# Editing an antibody against the Rho-binding antiterminator

The starting design is an antibody Fv modelled on the Rho-binding antiterminator of Serratia proteamaculans, where it covers a helix and a neighbouring strand.

Target: MNRYQPINCDLHDFLEIACLYGYRLDVELVNGQRFQATALTIQTLANEGEFIYFDNQQVCRLDHLSAITPKERDALFGRIALTE

Starting design: VH: DVQLQESGPSLVKPSQTLSLTCSVTGDSITRRNWSWIRKFPGNRLEYMGYVLRNGLPYYNPSLKSRISITRDTSKNQYYLDLNSVTTEDTATYYCANGPLEYWGQGTLVTVSA VL: DIVLTQSPATLSVTPGNSVSLSCRASQSVRVRLHWYQQKSHESPRLLIKYASILASGIPSRFRGRGRGTRFRLSINSVETEDFGMYFCQQLSLRSQTFGGGTKLEIK

Structure prediction before any mutation:
Amino acid sequence: MNRYQPINCDLHDFLEIACLYGYRLDVELVNGQRFQATALTIQTLANEGEFIYFDNQQVCRLDHLSAITPKERDALFGRIALTE
Amino acid sequence: DVQLQESGPSLVKPSQTLSLTCSVTGDSITRRNWSWIRKFPGNRLEYMGYVLRNGLPYYNPSLKSRISITRDTSKNQYYLDLNSVTTEDTATYYCANGPLEYWGQGTLVTVSA
Amino acid sequence: DIVLTQSPATLSVTPGNSVSLSCRASQSVRVRLHWYQQKSHESPRLLIKYASILASGIPSRFRGRGRGTRFRLSINSVETEDFGMYFCQQLSLRSQTFGGGTKLEIK
């Protein structure tokens, strides 16, 4: 859990879509936390992993995400489970 | 529906700064990412960059030293500034949303002495 | 940089016939590829999102397919309003490039 585990490339693409389209997401974390925030961008930090940045200053390592759900009615995807 | 309109000069002299405005209606610019694209003579398209919902920009590396994309949320406008232009910057300039689903009409900018 | 190569450069077709336009990427873009149409004196119009998703308001005679490095745009029974330029575009947060275009013309 401390070492970054790269996520599946197709799941990474959904996160990029959320950032490109600026979706507000319902975010579920692997630790059970949930929140809503707007996806901004993804950055790779050397020796730390890949992180998604939200408009409320929240930052999540991608392998700590359990699921995302866009709140836009015309979103390109619904709830995506990032685990299992 | 989201609508975009480019405005600015149609003629710019070499070494000057090309400055364009995109006026957005039908949505707040704080709800989307916004892009600039240009089309050269000969039908070559180039993605120039975007500004995120929070105002932070991303620039095509080929333009990074010369380009600035900014916005004014009170006017619902975002801007392109391209410094030190040459005749090679002659193109039709388009504004669009981040994933390029909504486009402005485009404005031709000629760079000539 | 990812280079997109479109072929053919020009395609002549009689209305009513079907065509297929090619876009090849220099490295895999998975499904991160859009298709646009641009008619004379108009702005580009999004046709296909993410290789195969038909954009809103686009007729079903347009179909995209492909994954990885090879993509095609099909137009079944070309209509006179379909003539113009067609561009593919690959996209990610850090890289967005366009193909050189295919001109679709009558005859």

Binder residues carry H: or L: for the heavy or light chain, and target residues have no prefix. Numbering runs sequentially along each chain.

At the helix's acidic end, L:Arg30 and L:Arg32 form salt bridges with Asp13, and L:Arg67 with Asp10. Further along, L:Tyr50 lies against Ile17, Tyr21 and Leu76, while L:Leu93 sits between helix and strand. The heavy chain meets Cys19 through Gly22, along with Thr38 and Leu40.

All structures and binding outcomes here are computational estimates, judged by a predicted interface score, and none has been measured. Each round edits the parent, the best design so far.

## Round 1: H:33, H:53 and L:32

H: asparagine 33 to histidine, H: arginine 53 to leucine and L: arginine 32 to lysine give a design that is superior by the score. H:His33 keeps the hydrogen bond to Cys19's backbone and trades the one to Leu20 for side-chain contact with Leu20 and Leu40. H:Leu53 gives up hydrogen bonds to Gly22 and Thr38 and rests against Thr38 and Leu40. L:Lys32 pairs with Glu16, where arginine paired with Asp13.

Better cover for the greasy Leu40 may help, though no edit is tested alone. All three carry forward.

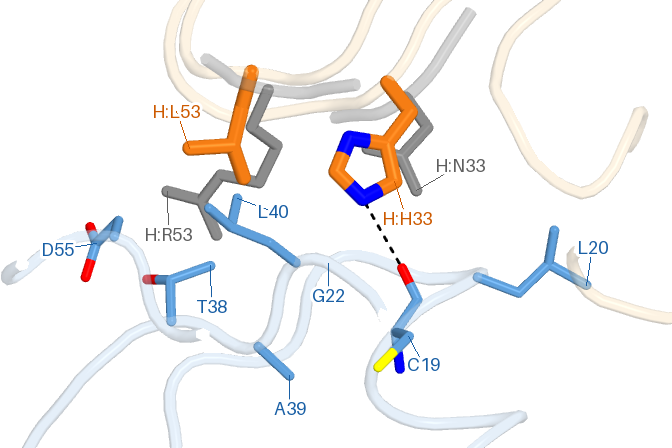
H: arginine 53 to leucine and H: asparagine 33 to histidine near Cys19, Leu20, Thr38 and Leu40, with old side chains gray, new ones orange and target residues blue. These views use one predicted model apiece and draw its polar contacts as dashes; the text goes by what most predictions agree on, which may be fewer bonds.

## Round 2: H:32, H:99 and L:93

With H: arginine 32 to glutamate, H: proline 99 to alanine and L: leucine 93 to alanine, the variant is far inferior by the score. It cannot be placed reliably on the target. In the parent, H:Arg32 only grazes Tyr21 and H:Pro99 meets Leu20 and Tyr21, whereas L:Leu93 spans Glu16, Cys19, Leu20, Thr41 and Ile42. Alanine would probably leave that space underfilled.

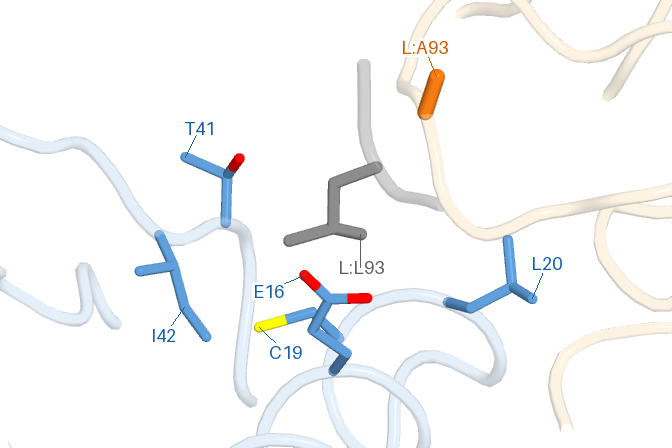
L: leucine 93 to alanine, overlaid on the parent's pose beside Cys19, Leu20 and Ile42.

## Round 3: H:58, L:30 and L:49

Combining H: tyrosine 58 to arginine, L: arginine 30 to lysine and L: lysine 49 to arginine proves far inferior by the score. L:Lys30 keeps the Asp13 salt bridge and bonds to Cys9's backbone, but loses Asp10. Arginine's broader charged tip may span these aspartates better. H:Arg58 stays peripheral, L:Arg49 leans on Leu76, and L:Arg94 loses its hydrogen bond to Ile42's backbone.

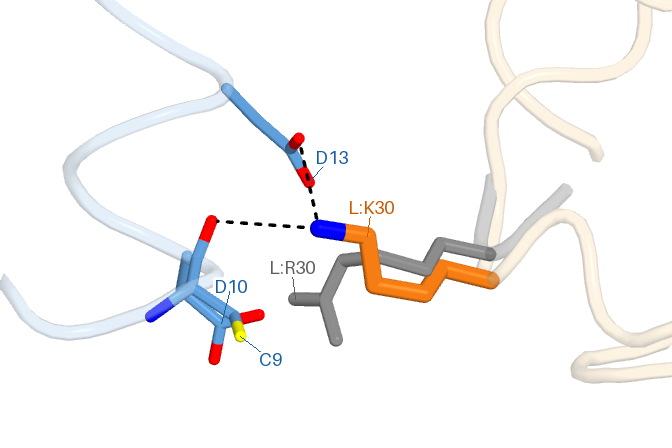
L: arginine 30 to lysine, with Cys9, Asp10 and Asp13.

## Round 4: H:33, H:53 and H:54

The edits are H: histidine 33 to methionine, H: leucine 53 to isoleucine and H: asparagine 54 to isoleucine, and the result is far inferior by the score. No dependable binding position emerges. All three parent residues touch Leu40, so extra hydrophobicity here is apparently not enough. Methionine cannot replace histidine's hydrogen bond to Cys19, and isoleucine's branching near the backbone may strain the loop.

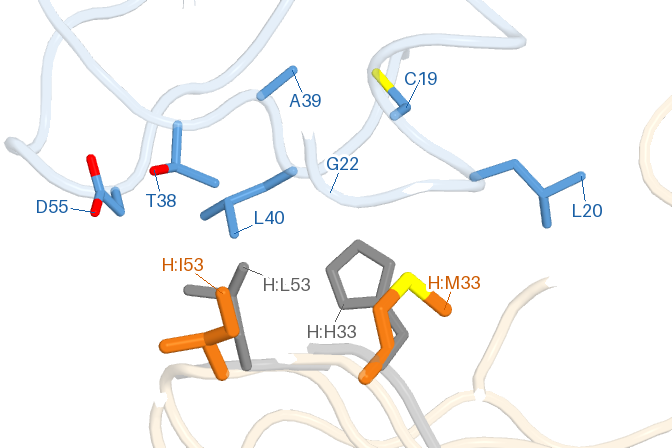
H: leucine 53 to isoleucine and H: histidine 33 to methionine, overlaid on the parent's pose near Cys19, Thr38 and Leu40.

## Round 5: H:101, L:50 and L:92

H: glutamate 101 to lysine, L: tyrosine 50 to leucine and L: serine 92 to glycine leave the design inferior by the score. H:Lys101 abandons Tyr21 for a salt bridge with Asp74. L:Leu50 keeps Ile17 and Leu76 but also loses Tyr21, and L:Gly92 remains marginal. H:His33 picks up Tyr21 and Gly22, which seems not to compensate, especially as L:Arg30 loses its bridge to Asp10.

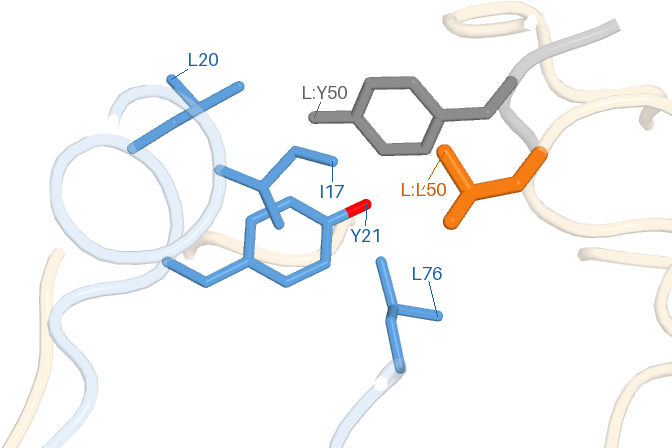
L: tyrosine 50 to leucine, with Ile17, Tyr21 and Leu76.

## Round 6: H:58 and L:29

Pairing H: tyrosine 58 to phenylalanine with L: valine 29 to isoleucine is superior by the score. Without its hydroxyl, the ring at H:58 still brushes Thr41 but no longer Gln43. Neither residue at L:29 makes lasting contact, and L:Arg30 fits less closely against Asp13. The contacts do not explain the gain. Both edits join the parent.

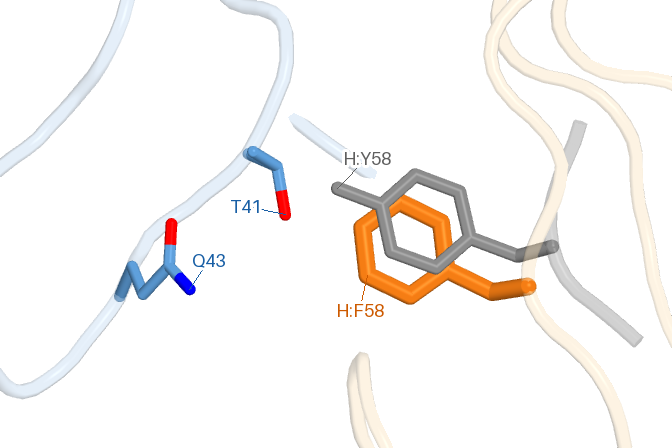
H: tyrosine 58 to phenylalanine, with Thr41 and Gln43.

## Round 7: L:50, L:93 and L:94

Far inferior by the score is the verdict on L: tyrosine 50 to glutamine, L: leucine 93 to aspartate and L: arginine 94 to leucine. The modelled complex is too uncertain to read. Glutamine removes the ring that covers Ile17, Tyr21 and Leu76, aspartate would put a negative charge near Glu16, and the parent's L:Arg94 bonds to Ile42's backbone. Any of these edits could be costly.

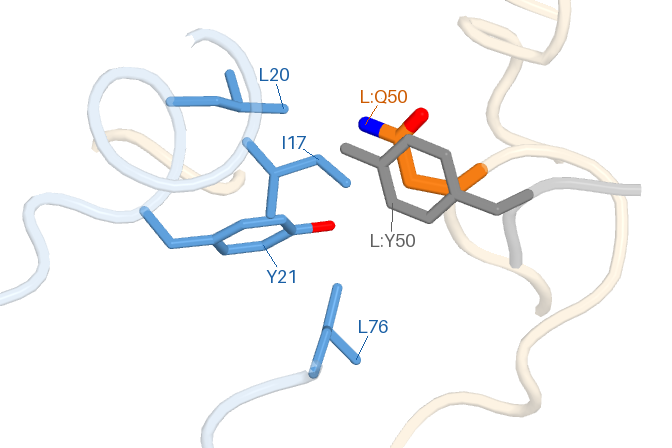
L: tyrosine 50 to glutamine, with Ile17, Tyr21 and Leu76.

## Round 8: L:30 and L:92

L: arginine 30 to leucine with L: serine 92 to asparagine comes out far inferior by the score, and its placement is unreliable. L:Ser92 only skims Glu16 and Leu20 in the parent. The likelier cause is L:Leu30, which has no charge to sustain the salt bridge with Asp13.

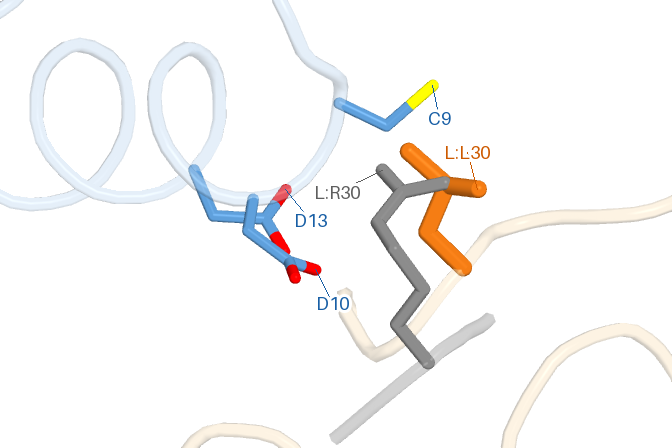
L: arginine 30 to leucine, with Cys9, Asp10 and Asp13.

## Round 9: H:31, L:30 and L:50

After H: arginine 31 to glycine, L: arginine 30 to lysine and L: tyrosine 50 to valine, the design is far inferior by the score. It finds no convincing position. H:Arg31 has only slight contact with Gly22 to lose. Lysine keeps the charge at L:30 but may fit less well, as in round 3, and valine is probably too short to replace tyrosine's broad contact.

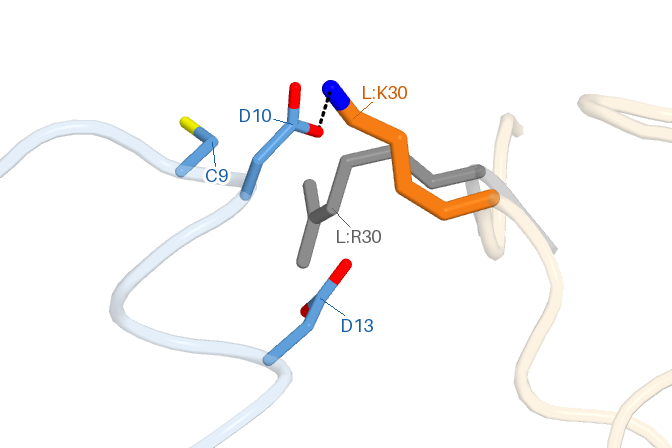
L: arginine 30 to lysine, with Cys9, Asp10 and Asp13.

## Round 10: H:56, H:98 and H:99

H: leucine 56 to isoleucine, H: glycine 98 to leucine and H: proline 99 to alanine make a variant superior by the score. Where glycine hardly reaches Leu20, H:Leu98 settles against it, a hydrophobic match that plausibly helps. H:Ala99 retains Tyr21, and H:Ile56 stays clear of the target.

L:Leu93 gains a backbone hydrogen bond to Glu16, and L:Arg30 closes in on Asp13. Meanwhile H:His33 loses Leu20, H:Glu101 loses its hydrogen bond to Tyr21, and L:Lys32 lies less snugly against Asp13. All three edits are kept. Since H:Ala99 is tolerated here, round 2's drop more likely came from its other edits.

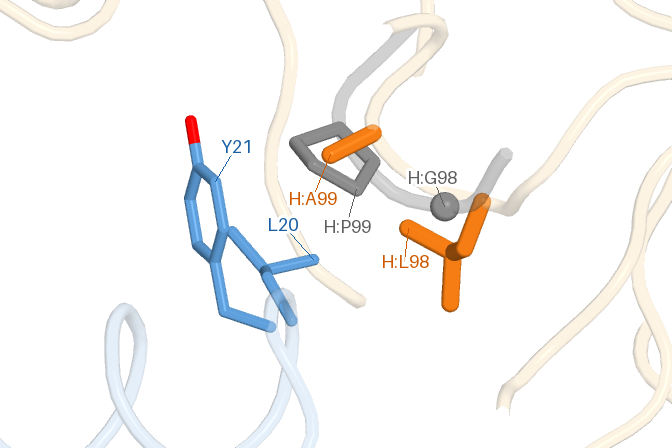
H: proline 99 to alanine and H: glycine 98 to leucine, with Leu20 and Tyr21.

## Round 11: H:33, H:52 and L:93

Making H: histidine 33 to tryptophan, H: leucine 52 to tyrosine and L: leucine 93 to asparagine yields a design far inferior by the score. No trustworthy arrangement is predicted. The larger rings may crowd Leu40, which H:His33 and H:Leu52 already touch, while polar asparagine seems a poor filler between helix and strand.

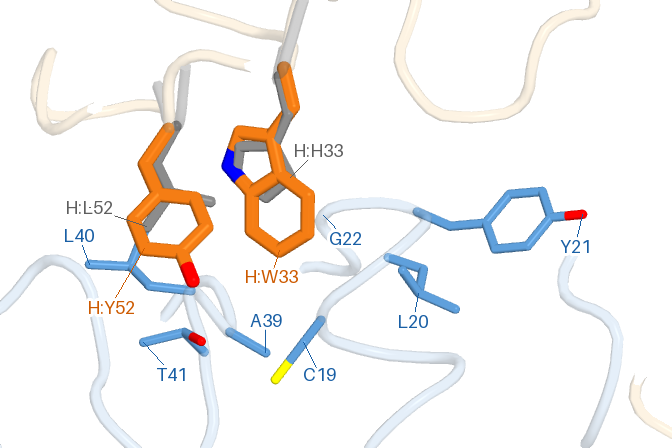
H: histidine 33 to tryptophan and H: leucine 52 to tyrosine, overlaid on the parent's pose near Cys19, Leu40 and Thr41.

## Round 12: L:32 and L:91

L: lysine 32 to asparagine plus L: leucine 91 to valine is inferior by the score. The parent's lysine bridges Asp13 and Glu16, whereas neutral asparagine merely grazes Asp13. L:Arg30 also loses its bridge to Asp10, and L:Leu93 its bond to Glu16. L:Val91 meets Leu20 more firmly, but the lost polar contacts appear to matter more.

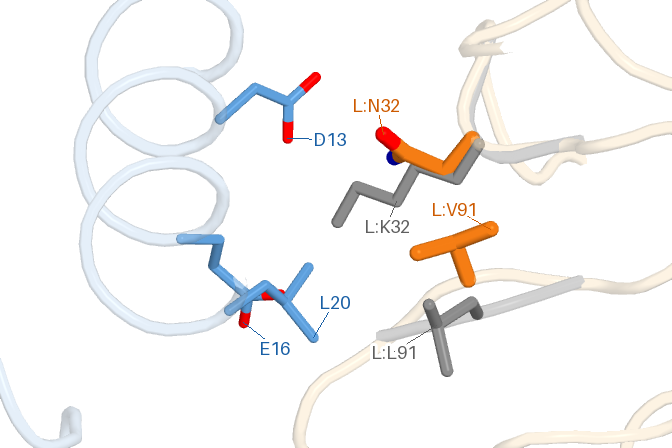
L: lysine 32 to asparagine and L: leucine 91 to valine, with Asp13, Glu16 and Leu20.

## Round 13: H:98 and L:30

H: leucine 98 to tyrosine and L: arginine 30 to serine turn out far inferior by the score. Short, uncharged serine gives up Cys9 and the salt bridges to Asp10 and Asp13, a likely cost. H:Tyr98 still covers Leu20, but H:Leu52 loses Leu40 and Thr41, so the heavy chain may share responsibility.

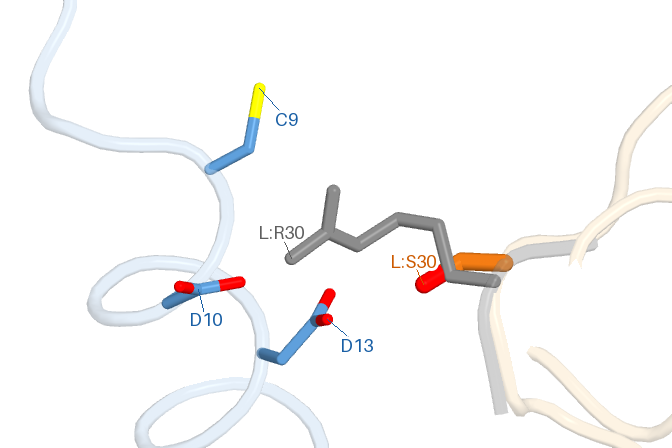
L: arginine 30 to serine, with Cys9, Asp10 and Asp13.

## Round 14: H:58, L:50 and L:93

Together, H: phenylalanine 58 to isoleucine, L: tyrosine 50 to phenylalanine and L: leucine 93 to proline are far inferior by the score. L:Phe50 preserves tyrosine's contacts, and H:Ile58 stays at the rim. L:Pro93 is the main suspect: it loses leucine's whole footprint and has no backbone NH to donate a hydrogen bond. L:Lys32's bridge to Asp13 also goes, despite modest gains nearby.

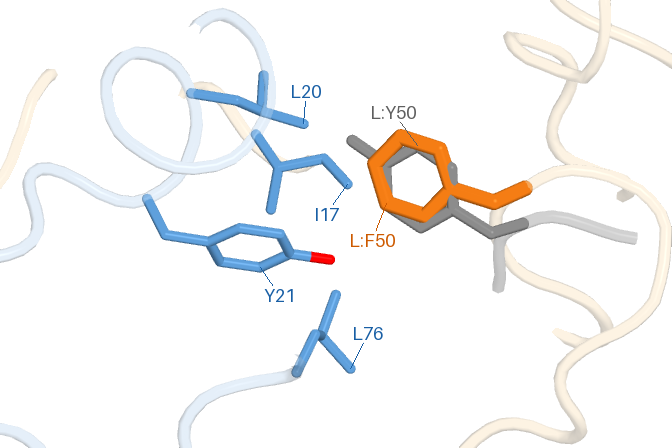
L: tyrosine 50 to phenylalanine, with Ile17, Tyr21 and Leu76.

## Round 15: H:58, L:30 and L:91

The variant with H: phenylalanine 58 to leucine, L: arginine 30 to methionine and L: leucine 91 to phenylalanine is far inferior by the score. Its position on the target is unresolved. Methionine offers length but no charge for Asp10 and Asp13. The other two positions touch the target only lightly in the parent, though a ring at L:91 could crowd Leu20.

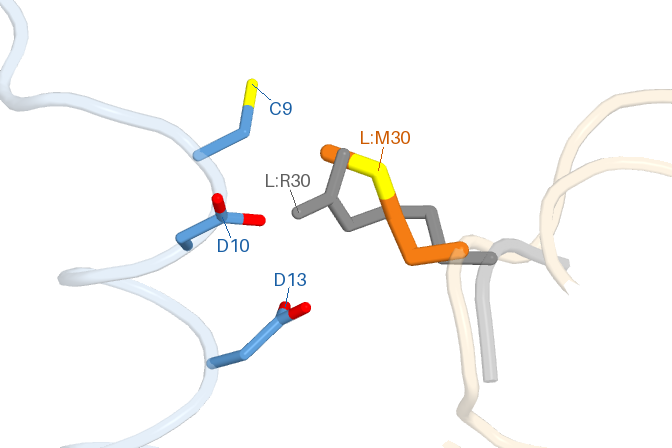
L: arginine 30 to methionine, with Cys9, Asp10 and Asp13.

## Round 16: H:52, H:58 and L:50

H: leucine 52 to histidine, H: phenylalanine 58 to threonine and L: tyrosine 50 to lysine produce a result far inferior by the score, without a credible docked structure. H:58 is peripheral, but the other edits bring polar or charged groups to largely hydrophobic surfaces: Leu40 for H:52, and Ile17, Tyr21 and Leu76 for L:50. Burying such groups is probably costly.

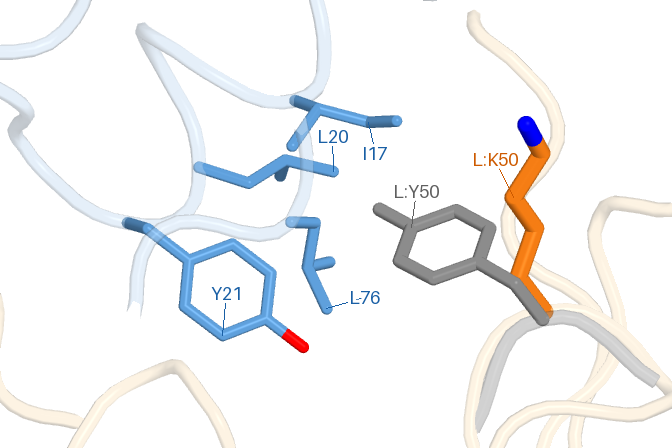
L: tyrosine 50 to lysine, overlaid on the parent's pose beside Ile17, Tyr21 and Leu76.

## Round 17: H:52, H:98 and H:101

With H: leucine 52 to aspartate, H: leucine 98 to arginine and H: glutamate 101 to aspartate, the design is far inferior by the score. H:Asp52 lets go of Leu40 and Thr41. H:Arg98 still reaches Leu20 but brings a charge to a nonpolar spot, and L:Leu93 loses its bond to Glu16. H:Asp101 gains a hydrogen bond to Tyr21, which apparently cannot offset these changes.

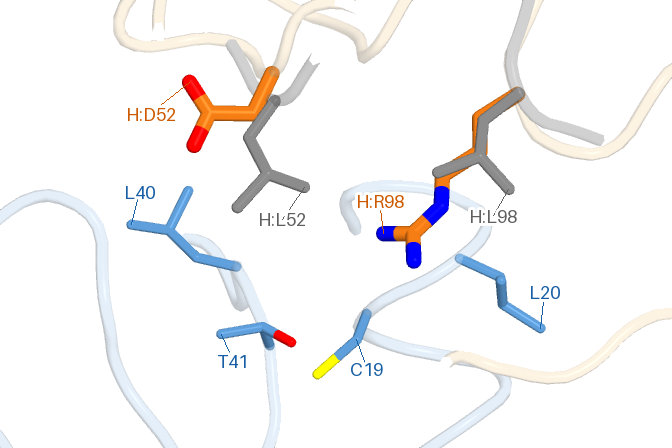
H: leucine 98 to arginine and H: leucine 52 to aspartate, with Leu20, Leu40 and Thr41.

## What this target wants

The best design comes from round 10 and carries the edits of rounds 1, 6 and 10. It is far superior to the start by the score, and its interface is predicted with confidence.

Final design: VH: DVQLQESGPSLVKPSQTLSLTCSVTGDSITRRHWSWIRKFPGNRLEYMGYVLLNGIPFYNPSLKSRISITRDTSKNQYYLDLNSVTTEDTATYYCANLALEYWGQGTLVTVSA VL: DIVLTQSPATLSVTPGNSVSLSCRASQSIRVKLHWYQQKSHESPRLLIKYASILASGIPSRFRGRGRGTRFRLSINSVETEDFGMYFCQQLSLRSQTFGGGTKLEIK

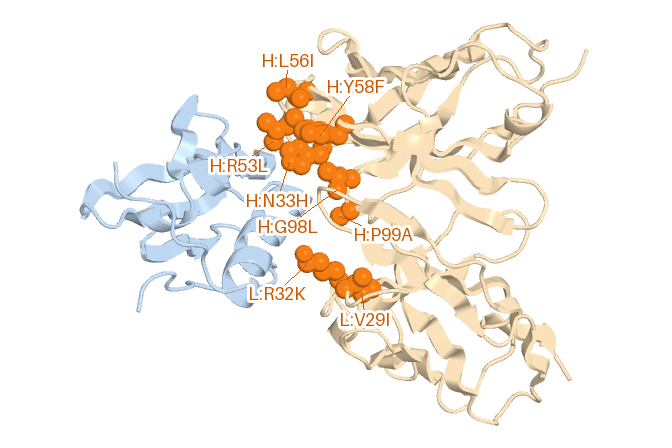
The whole final complex, with the target pale blue, the binder pale orange and side chains that differ from the start as orange spheres.

Every round changes several residues, so single-position preferences are inferences. At the helix's acidic end, the predictions favor positive charge: arginine at L:30 for Asp10 and Asp13, lysine at L:32 for Asp13 and Glu16, and the unedited L:Arg67 beside Asp10.

Elsewhere they favor well-fitted hydrophobic side chains: leucine at L:93 between helix and strand, tyrosine at L:50 over Ile17, Tyr21 and Leu76, leucine at H:98 against Leu20, and leucines at H:52 and H:53 around Leu40. Histidine at H:33 combines Leu40 contact with a hydrogen bond to Cys19's backbone, while H:Ala99 and H:Glu101 flank Tyr21.

The predictions argue against neutralizing L:30 or L:32, shrinking L:93 or making it polar, putting charges on the hydrophobic patches, and adding bulky rings beside Leu40. Even lysine at L:30 appears only in inferior designs, so shape may matter there as well as charge.